The starting design is an antibody Fv that sits across the strands of its target, a bacterial DUF4926 domain-containing protein, and reaches into the neighbouring loops and a helix.

Target sequence: MIAELDRVIITTDISEYGLEQGDIGTVVLVHQGGKGYEVEFLTLNGETVAIVSLLAAQVRSIGNREIAHARVIN

Starting design: VH: EVQLVQSGAEVKKPGESLKISCKGSGYTFTKYFIGWVRQMPGKGLEWMGIINPRLGSTRYSPSFQGQVTISADKSITTAYLQWSSLKASDTAMYYCARYDFGRSFDYWGQGTLVTVSS VL: DIVMTQTPLSSPVTLGQPASISCRSSQSLVNVLGRVGLSWLQQRPGQPPRLLIYDASNRDSGVPDRFSGSGAGTDFTLKISRVEAEDVGVYYCMQSHMFPITFGGGTKVEIK

Backbone model:
Amino acid sequence: MIAELDRVIITTDISEYGLEQGDIGTVVLVHQGGKGYEVEFLTLNGETVAIVSLLAAQVRSIGNREIAHARVIN
Amino acid sequence: EVQLVQSGAEVKKPGESLKISCKGSGYTFTKYFIGWVRQMPGKGLEWMGIINPRLGSTRYSPSFQGQVTISADKSITTAYLQWSSLKASDTAMYYCARYDFGRSFDYWGQGTLVTVSS
Amino acid sequence: DIVMTQTPLSSPVTLGQPASISCRSSQSLVNVLGRVGLSWLQQRPGQPPRLLIYDASNRDSGVPDRFSGSGAGTDFTLKISRVEAEDVGVYYCMQSHMFPITFGGGTKVEIK
């Protein structure tokens, strides 16, 4: 069960916010028992890129063997 | 019950530094973001930026990026807005406001008037 | 950046008569959960802003029912069904759908 402060990965591009599949965010609010989430996306230096309302299908938990990858946002 | 109390009015000269505060009470400080809004005399509202006190993350309006620093000390439930070198054009009323994801800016501070003149 | 265009700039109104304020955003404010990132704020003379309406149509706690918000997508309206003396002030629309958060230019409501 995904909870507040969990790191999640978006499973599709969210082009309106300049976010791409694989981007990592932090859950700041859980809607309706896990039907949706508010997710904060940060740059590595701590700037908030976006806070996005997402459906449960648009996120997944981080995998056990995943390593972070840096992507430059525009 | 929910209150945001800002530090008092300031009269400063160009080039001086300033740090104004916004103390939250009556709620769990780290569950909400704090935004800062400028209102120049006789003008509308301008969003300056926002902070997540829980993570320390910030986002600035492009117009204020590099011009101010937003910070928070969650141990005393206080957010700050800071200038390293004030300009006369910084003369304005500055509001802090609590940000709720469901209700946007739901509680506002009383404002801090900053006057910068030679 | 999302531009918020507010009309009219000034709305002189006879006591007890309705007032209507329009706000248009440069893009849709609807998120994937169907919620609308549009709020209305009231600023009485000499006071800080106060939240009136969130999600385009929901009154905040303690806001009289003579205030109503409507609209979808990009066109939004705040209505005051019967203006009272205490309603004098400046009203702002505000979008929180996307950073940077942006405000409309404000509408001054005054008694004529």
């Amino acid at each position: 069960m995904i909870a507040e402060l969990d790191r999640v990965i978006i499973t599709t591009d969210i082009s309106e916010y300049g976010l791409e599949q694989g981007d990592i965010g932090t859950v700041v609010l859980v809607h309706q028992g896990g039907k949706g989430y508010e997710v904060e996306f940060l740059t590595l230096n701590g700037e908030t890129v976006a806070i996005v309302s997402l459906l449960a299908a648009q996120v997944r938990s981080i995998g056990n063997r995943e390593i972070a990858h840096a992507r430059v946002i525009n | 019950e929910v209150q945001l109390v800002q530090s008092g009015a300031e009269v400063k000269k160009p080039g001086e530094s300033l740090k104004i505060s916004c103390k939250g009470s009556g709620y769990t400080f780290t569950k909400y973001f704090i935004g800062w809004v400028r209102q120049m005399p006789g003008k509308g509202l301008e969003w300056m930026g926002i902070i997540n006190p829980r993570l320390g993350s910030t986002r600035y309006s492009p117009s204020f990026q590099g011009q101010v620093t937003i910070s928070a000390d969650k141990s005393i439930t206080t957010a700050y807005l800071q200038w390293s070198s004030l300009k006369a054009s910084d003369t304005a009323m500055y509001y802090c406001a609590r940000y709720d994801f469901g209700r946007s800016f739901d509680y506002w501070g009383q404002g801090t008037l900053v006057t910068v003149s030679s | 950046d999302i531009v918020m265009t507010q009309t009219p700039l000034s709305s002189p109104v006879t006591l007890g008569q309705p007032a209507s304020i329009s706000c248009r955003s440069s893009q849709s404010l609807v998120n994937v959960l169907g919620r609308v990132g549009l709020s209305w704020l009231q600023q009485r003379p000499g006071q800080p802003p106060r939240l009136l309406i969130y999600d385009a149509s929901n009154r905040d706690s303690g806001v009289p029912d003579r205030f109503s918000g409507s609209g979808a997508g990009t066109d939004f309206t705040l209505k005051i069904s019967r203006v009272e003396a205490e309603d004098v002030g400046v009203y702002y629309c505000m979008q929180s759908h996307m950073f940077p958060i942006t405000f409309g230019g404000g509408t001054k409501v005054e008694i004529k």

Antibody residues carry H: or L: for the heavy or light chain and are numbered sequentially along each chain, while target residues have no prefix. The heavy chain gathers around E40, covers V28, L29 and I51, and pairs its backbone with G46 and T48. The light chain meets H31, S53 to L55, and the helical E16 and Y17. All structures and binding changes here are computed predictions, not experimental observations.

What happens with L:R35Y, which replaces an arginine that only grazes H31? The design comes out level with the start in the prediction, so the start remains the parent, the best design so far on which substitutions are made. The tyrosine rests against H31 and hydrogen-bonds to Q32, while L:L33 shifts from S53 to G36. These new contacts bring no evident net benefit.

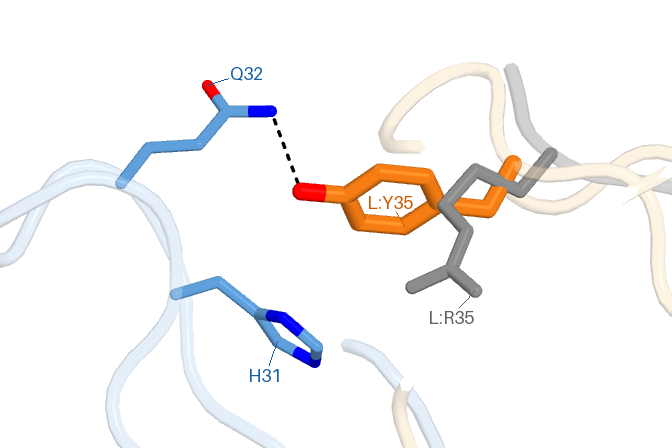
L:R35Y beside H31 and Q32, with the old side chain gray, the new one orange and target residues blue. In every panel, a dashed line is a polar contact in that particular model; the text counts only contacts that most of the models share.

Does L:S28D matter, given that the serine just brushes E16? The prediction is essentially unchanged, and the serine stays. The aspartate makes no lasting contact, which suggests that this position is too peripheral for the added charge to count.

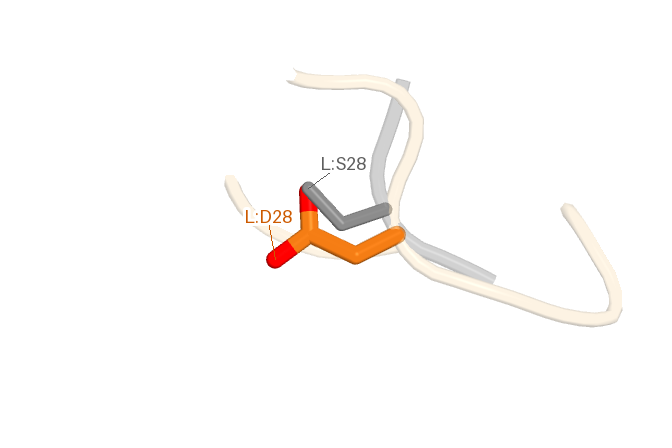
L:S28D, with no target residue near enough to draw.

H:F33 lies against E40 and I51, and H:L55 against T26, so what comes of H:F33L + H:L55Y? The pair ties with the parent and is not kept. The leucine only skims I51, and the tyrosine lightly touches L5, T26 and E40. Both positions look more loosely packed, so the contacts do not explain the tie.

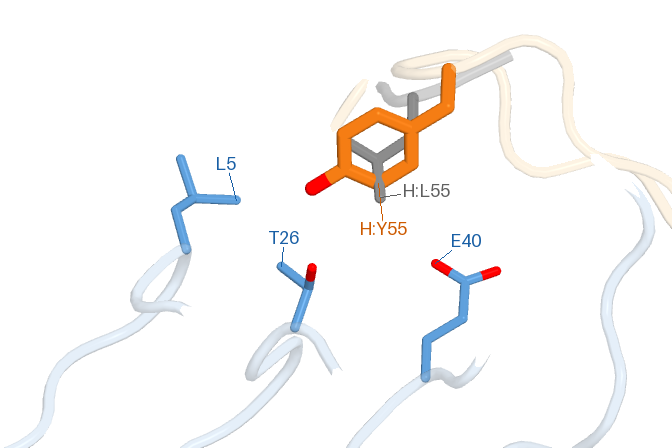
H:L55Y with L5, T26 and E40.

How does H:F101L fare, where the phenylalanine covers V28, L29, E38 and I51? It comes out ahead in the prediction and becomes the parent. Leucine keeps the contacts with V28, L29 and E38 but lets go of I51. The smaller, branched side chain may fit this largely hydrophobic patch more comfortably than a flat ring, though no new contact accounts for the gain.

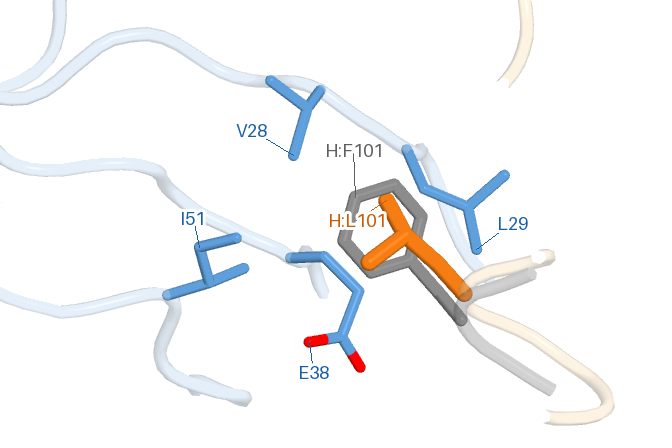
H:F101L among V28, L29, E38 and I51.

What about H:K31H + H:N52E? The lysine, paired with E4 at the start, has no stable partner in this parent, and the asparagine hydrogen-bonds to E40. This design falls far behind in the prediction and is dropped. The histidine finds no partner either, while the glutamate puts a negative charge close to E40. H:F33 also loses its packing against E40, and H:R59 picks up E47. Trading a hydrogen bond for repulsion between carboxylates is the likely cause, although neither substitution is tested alone.

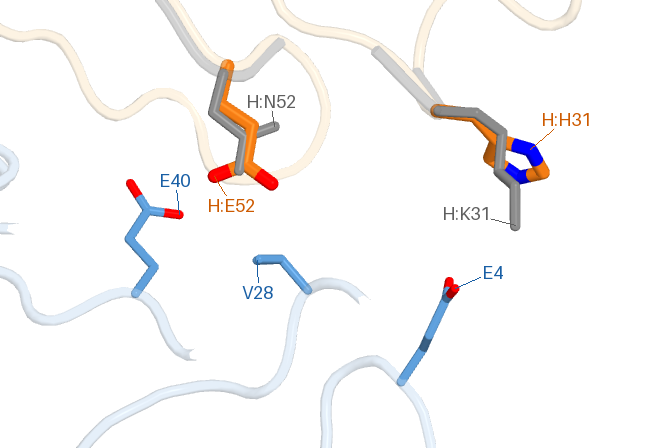
H:K31H + H:N52E with E4, V28 and E40.

H:T58 forms backbone-to-backbone hydrogen bonds with G46 and T48, so what does H:T58Q do? It leaves the prediction about where it was, and the parent stands. Glutamine keeps the bond to T48 but not the one to G46, and H:L101 slips off E38. Because this position binds through its main chain, its side chain probably matters little.

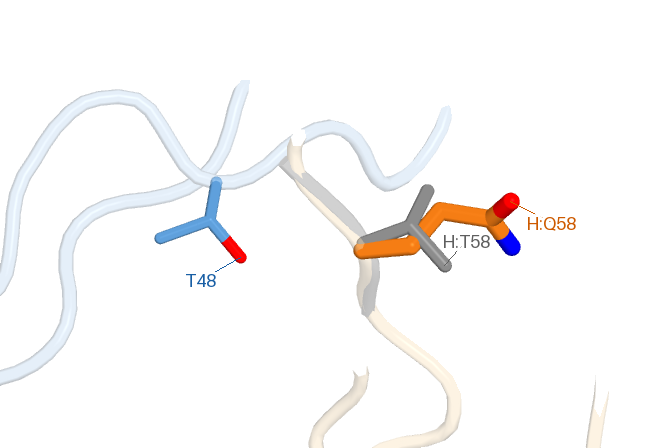
H:T58Q next to T48.

What follows from H:R59Y, when the arginine leans on T48 and hydrogen-bonds to the backbone of T48 and V49? The design comes out behind, so arginine stays. Tyrosine still lies against T48 but makes neither hydrogen bond, and L:F99 loses contact with A50. Arginine's flexible chain ends in several hydrogen-bond donors, which probably reach the target backbone in a way the ring cannot.

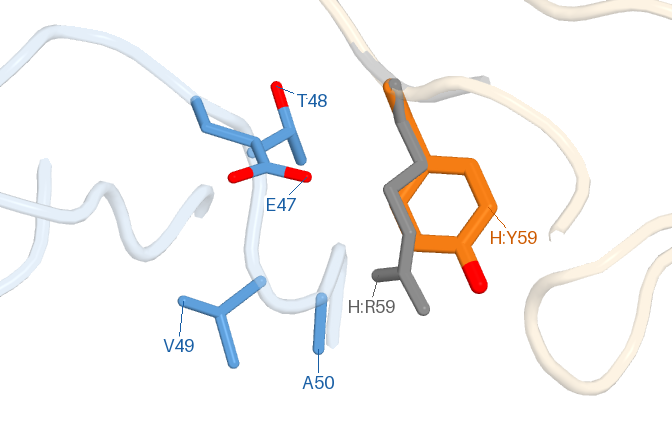
H:R59Y alongside E47, T48, V49 and A50.

What is the effect of H:F33Y, which adds a hydroxyl to the ring resting on E40 and I51? The prediction puts it ahead, and it is carried forward. Tyrosine preserves both packing contacts and adds a hydrogen bond to E40, which H:L55 now touches too. The gain plausibly comes from giving the carboxylate another donor without giving up the ring.

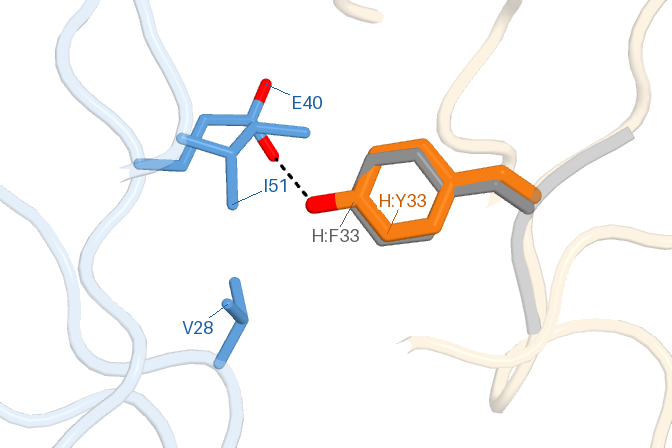
H:F33Y with V28, E40 and I51.

Where does H:R54Y + H:R59K land? H:R54 forms a salt bridge with E4 and touches L5, while H:R59 holds the backbone of T48 and V49. The pair lands behind the parent and is set aside. Tyrosine retains only the L5 contact. Lysine stays against T48 and forms a salt bridge with E47, but the backbone bonds disappear, and L:H97 no longer packs against E16. Losing those bonds would fit the H:R59Y result, but this design cannot separate that loss from the loss of the E4 bridge.

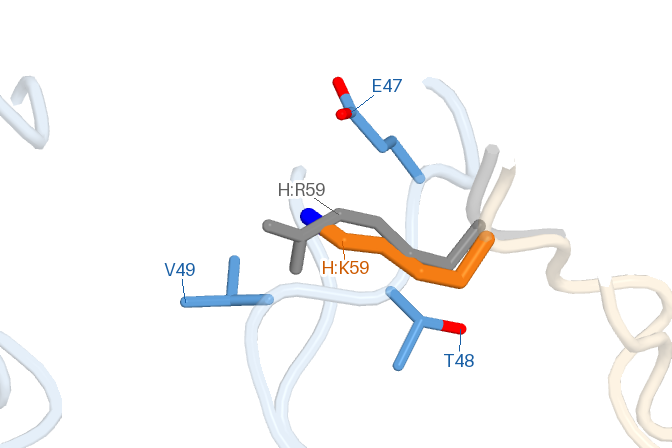
H:R59K near E47, T48 and V49.

How does the prediction respond to H:G102I + L:H97R? The glycine has no regular contact, while the histidine touches and hydrogen-bonds to E16 and bonds through its backbone to Y17. This design comes out ahead and is the new parent. Isoleucine reaches L29, and arginine forms a salt bridge with E16, keeps the backbone bond and adds another hydrogen bond to Y17. Nearby, H:L101 regains I51 and L:M98 leaves E16. Both added hydrophobic cover and charge pairing could help, and neither substitution can be credited alone.

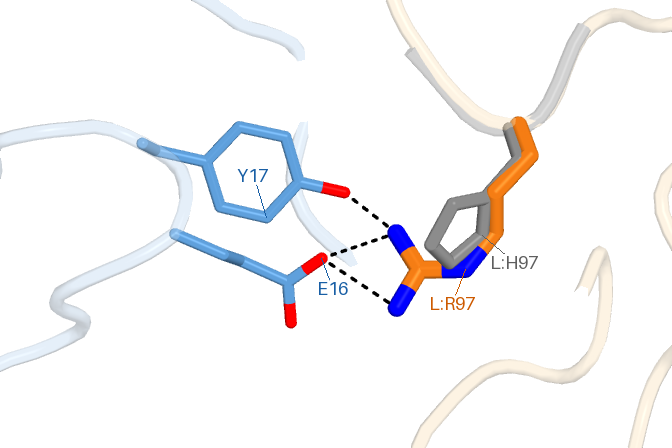
L:H97R with E16 and Y17.

Does H:F105Y make a difference at a position with no lasting hold on the target? The design is neither ahead nor behind, and the parent is retained. Tyrosine likewise stays clear of the target, which probably explains the result. Elsewhere, L:F99 moves from A50 to T48 and H:L101 loses E38.

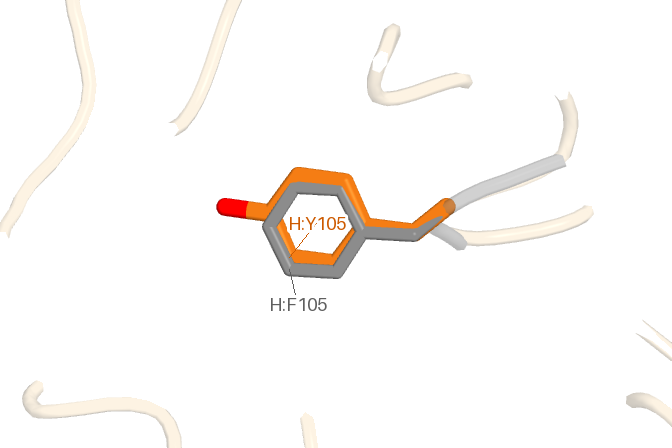
H:F105Y, with no target residue within drawing range.

What if H:R54E reverses the charge of the arginine that pairs with E4 and rests on L5? The prediction hardly moves, and the substitution is not adopted. Glutamate loses the salt bridge but still lies against L5. The bridge therefore seems to contribute little, perhaps because water competes for these charges. That points to H:R59K as the likelier cause of the earlier setback with H:R54Y + H:R59K.

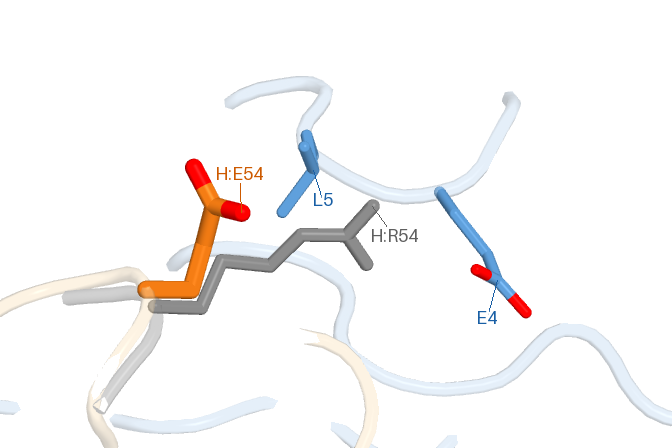
H:R54E beside E4 and L5.

And how does H:R54E + H:F105Y behave, replacing both the arginine at E4 and L5 and the noncontacting phenylalanine? Together they finish level with the parent, which stays. Glutamate again keeps only L5, and tyrosine makes no stable contact, while L:V32 gains S53 and H:L101 loses E38. The two individually neutral substitutions show no sign of cooperating.

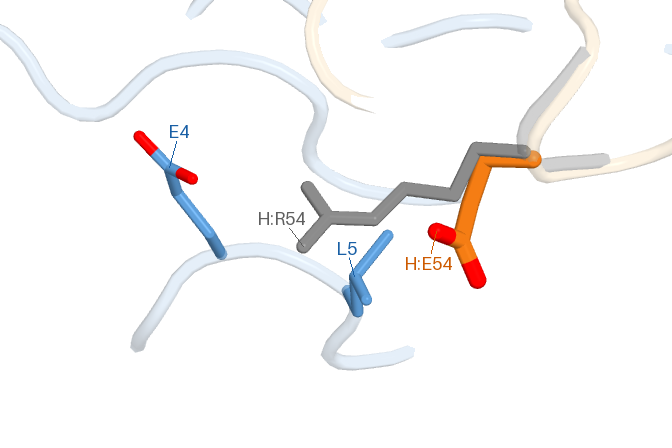
H:R54E in the paired design, with E4 and L5.

What does L:R35Y do in the current parent, where the arginine has no consistent target contact? Once more the prediction is a draw, and arginine remains. Tyrosine meets H31 and hydrogen-bonds to Q32 as before. L:L33 exchanges L55 for G36 and H:L101 loses I51, so local gains may be offset by shifts elsewhere.

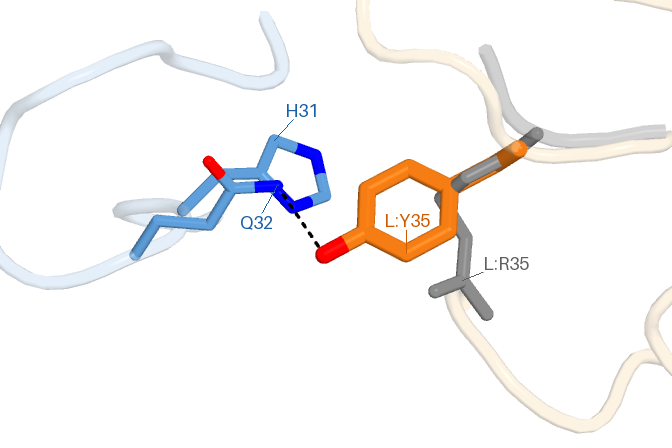
L:R35Y in this parent, with H31 and Q32.

How does H:R59W compare with the arginine that lies on T48 and bonds to the backbone of T48 and V49? It comes out behind in the prediction and is discarded. Tryptophan covers T48 and A50, and H:T58 gains a backbone hydrogen bond to T48, but the arginine's bonds are gone. H:L55 also loses T26 and E40, and H:S57 loses its hydrogen bond to T48. As with tyrosine and lysine, other contacts apparently fail to replace arginine's grip on the backbone.

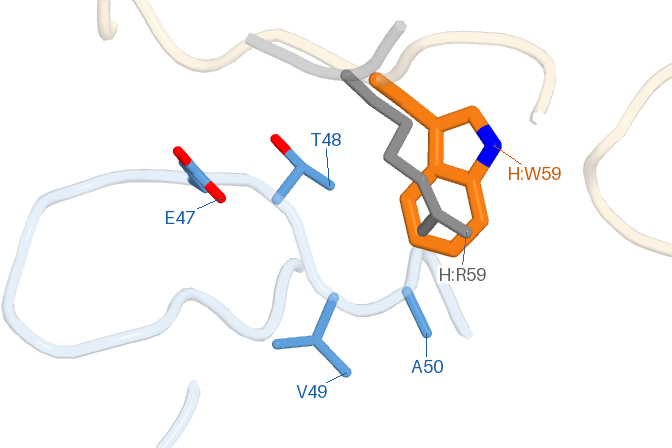
H:R59W alongside E47, T48, V49 and A50.

The best design overall carries H:F33Y + H:F101L + H:G102I + L:H97R. It comes out far ahead of the start in the prediction, and its interface is modelled with confidence.

Final design: VH: EVQLVQSGAEVKKPGESLKISCKGSGYTFTKYYIGWVRQMPGKGLEWMGIINPRLGSTRYSPSFQGQVTISADKSITTAYLQWSSLKASDTAMYYCARYDLIRSFDYWGQGTLVTVSS VL: DIVMTQTPLSSPVTLGQPASISCRSSQSLVNVLGRVGLSWLQQRPGQPPRLLIYDASNRDSGVPDRFSGSGAGTDFTLKISRVEAEDVGVYYCMQSRMFPITFGGGTKVEIK

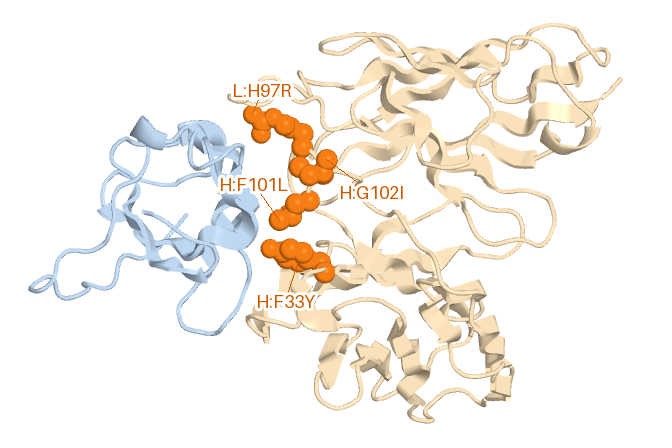
The final complex, with the target pale blue, the binder pale orange and the side chains that differ from the start as orange spheres.

Against this target, the predictions favor neutral hydrogen-bond donors around E40, supplied by H:Y33, H:N52 and H:S57. They favor arginine at H:59 to hold the backbone of T48 and V49, next to the main-chain pairing at H:58, and leucine over phenylalanine at H:101 on the V28 and L29 patch. Hydrophobic H:I102 against L29 and positively charged L:R97 against E16 and Y17 are favored as a pair. The E4 salt bridge appears dispensable, and extra contacts at H31 and Q32 bring no predicted gain. The changes to avoid are replacing H:R59, whether with an aromatic residue or probably with lysine, and, judging from a paired substitution, placing a negative charge at H:52 beside E40.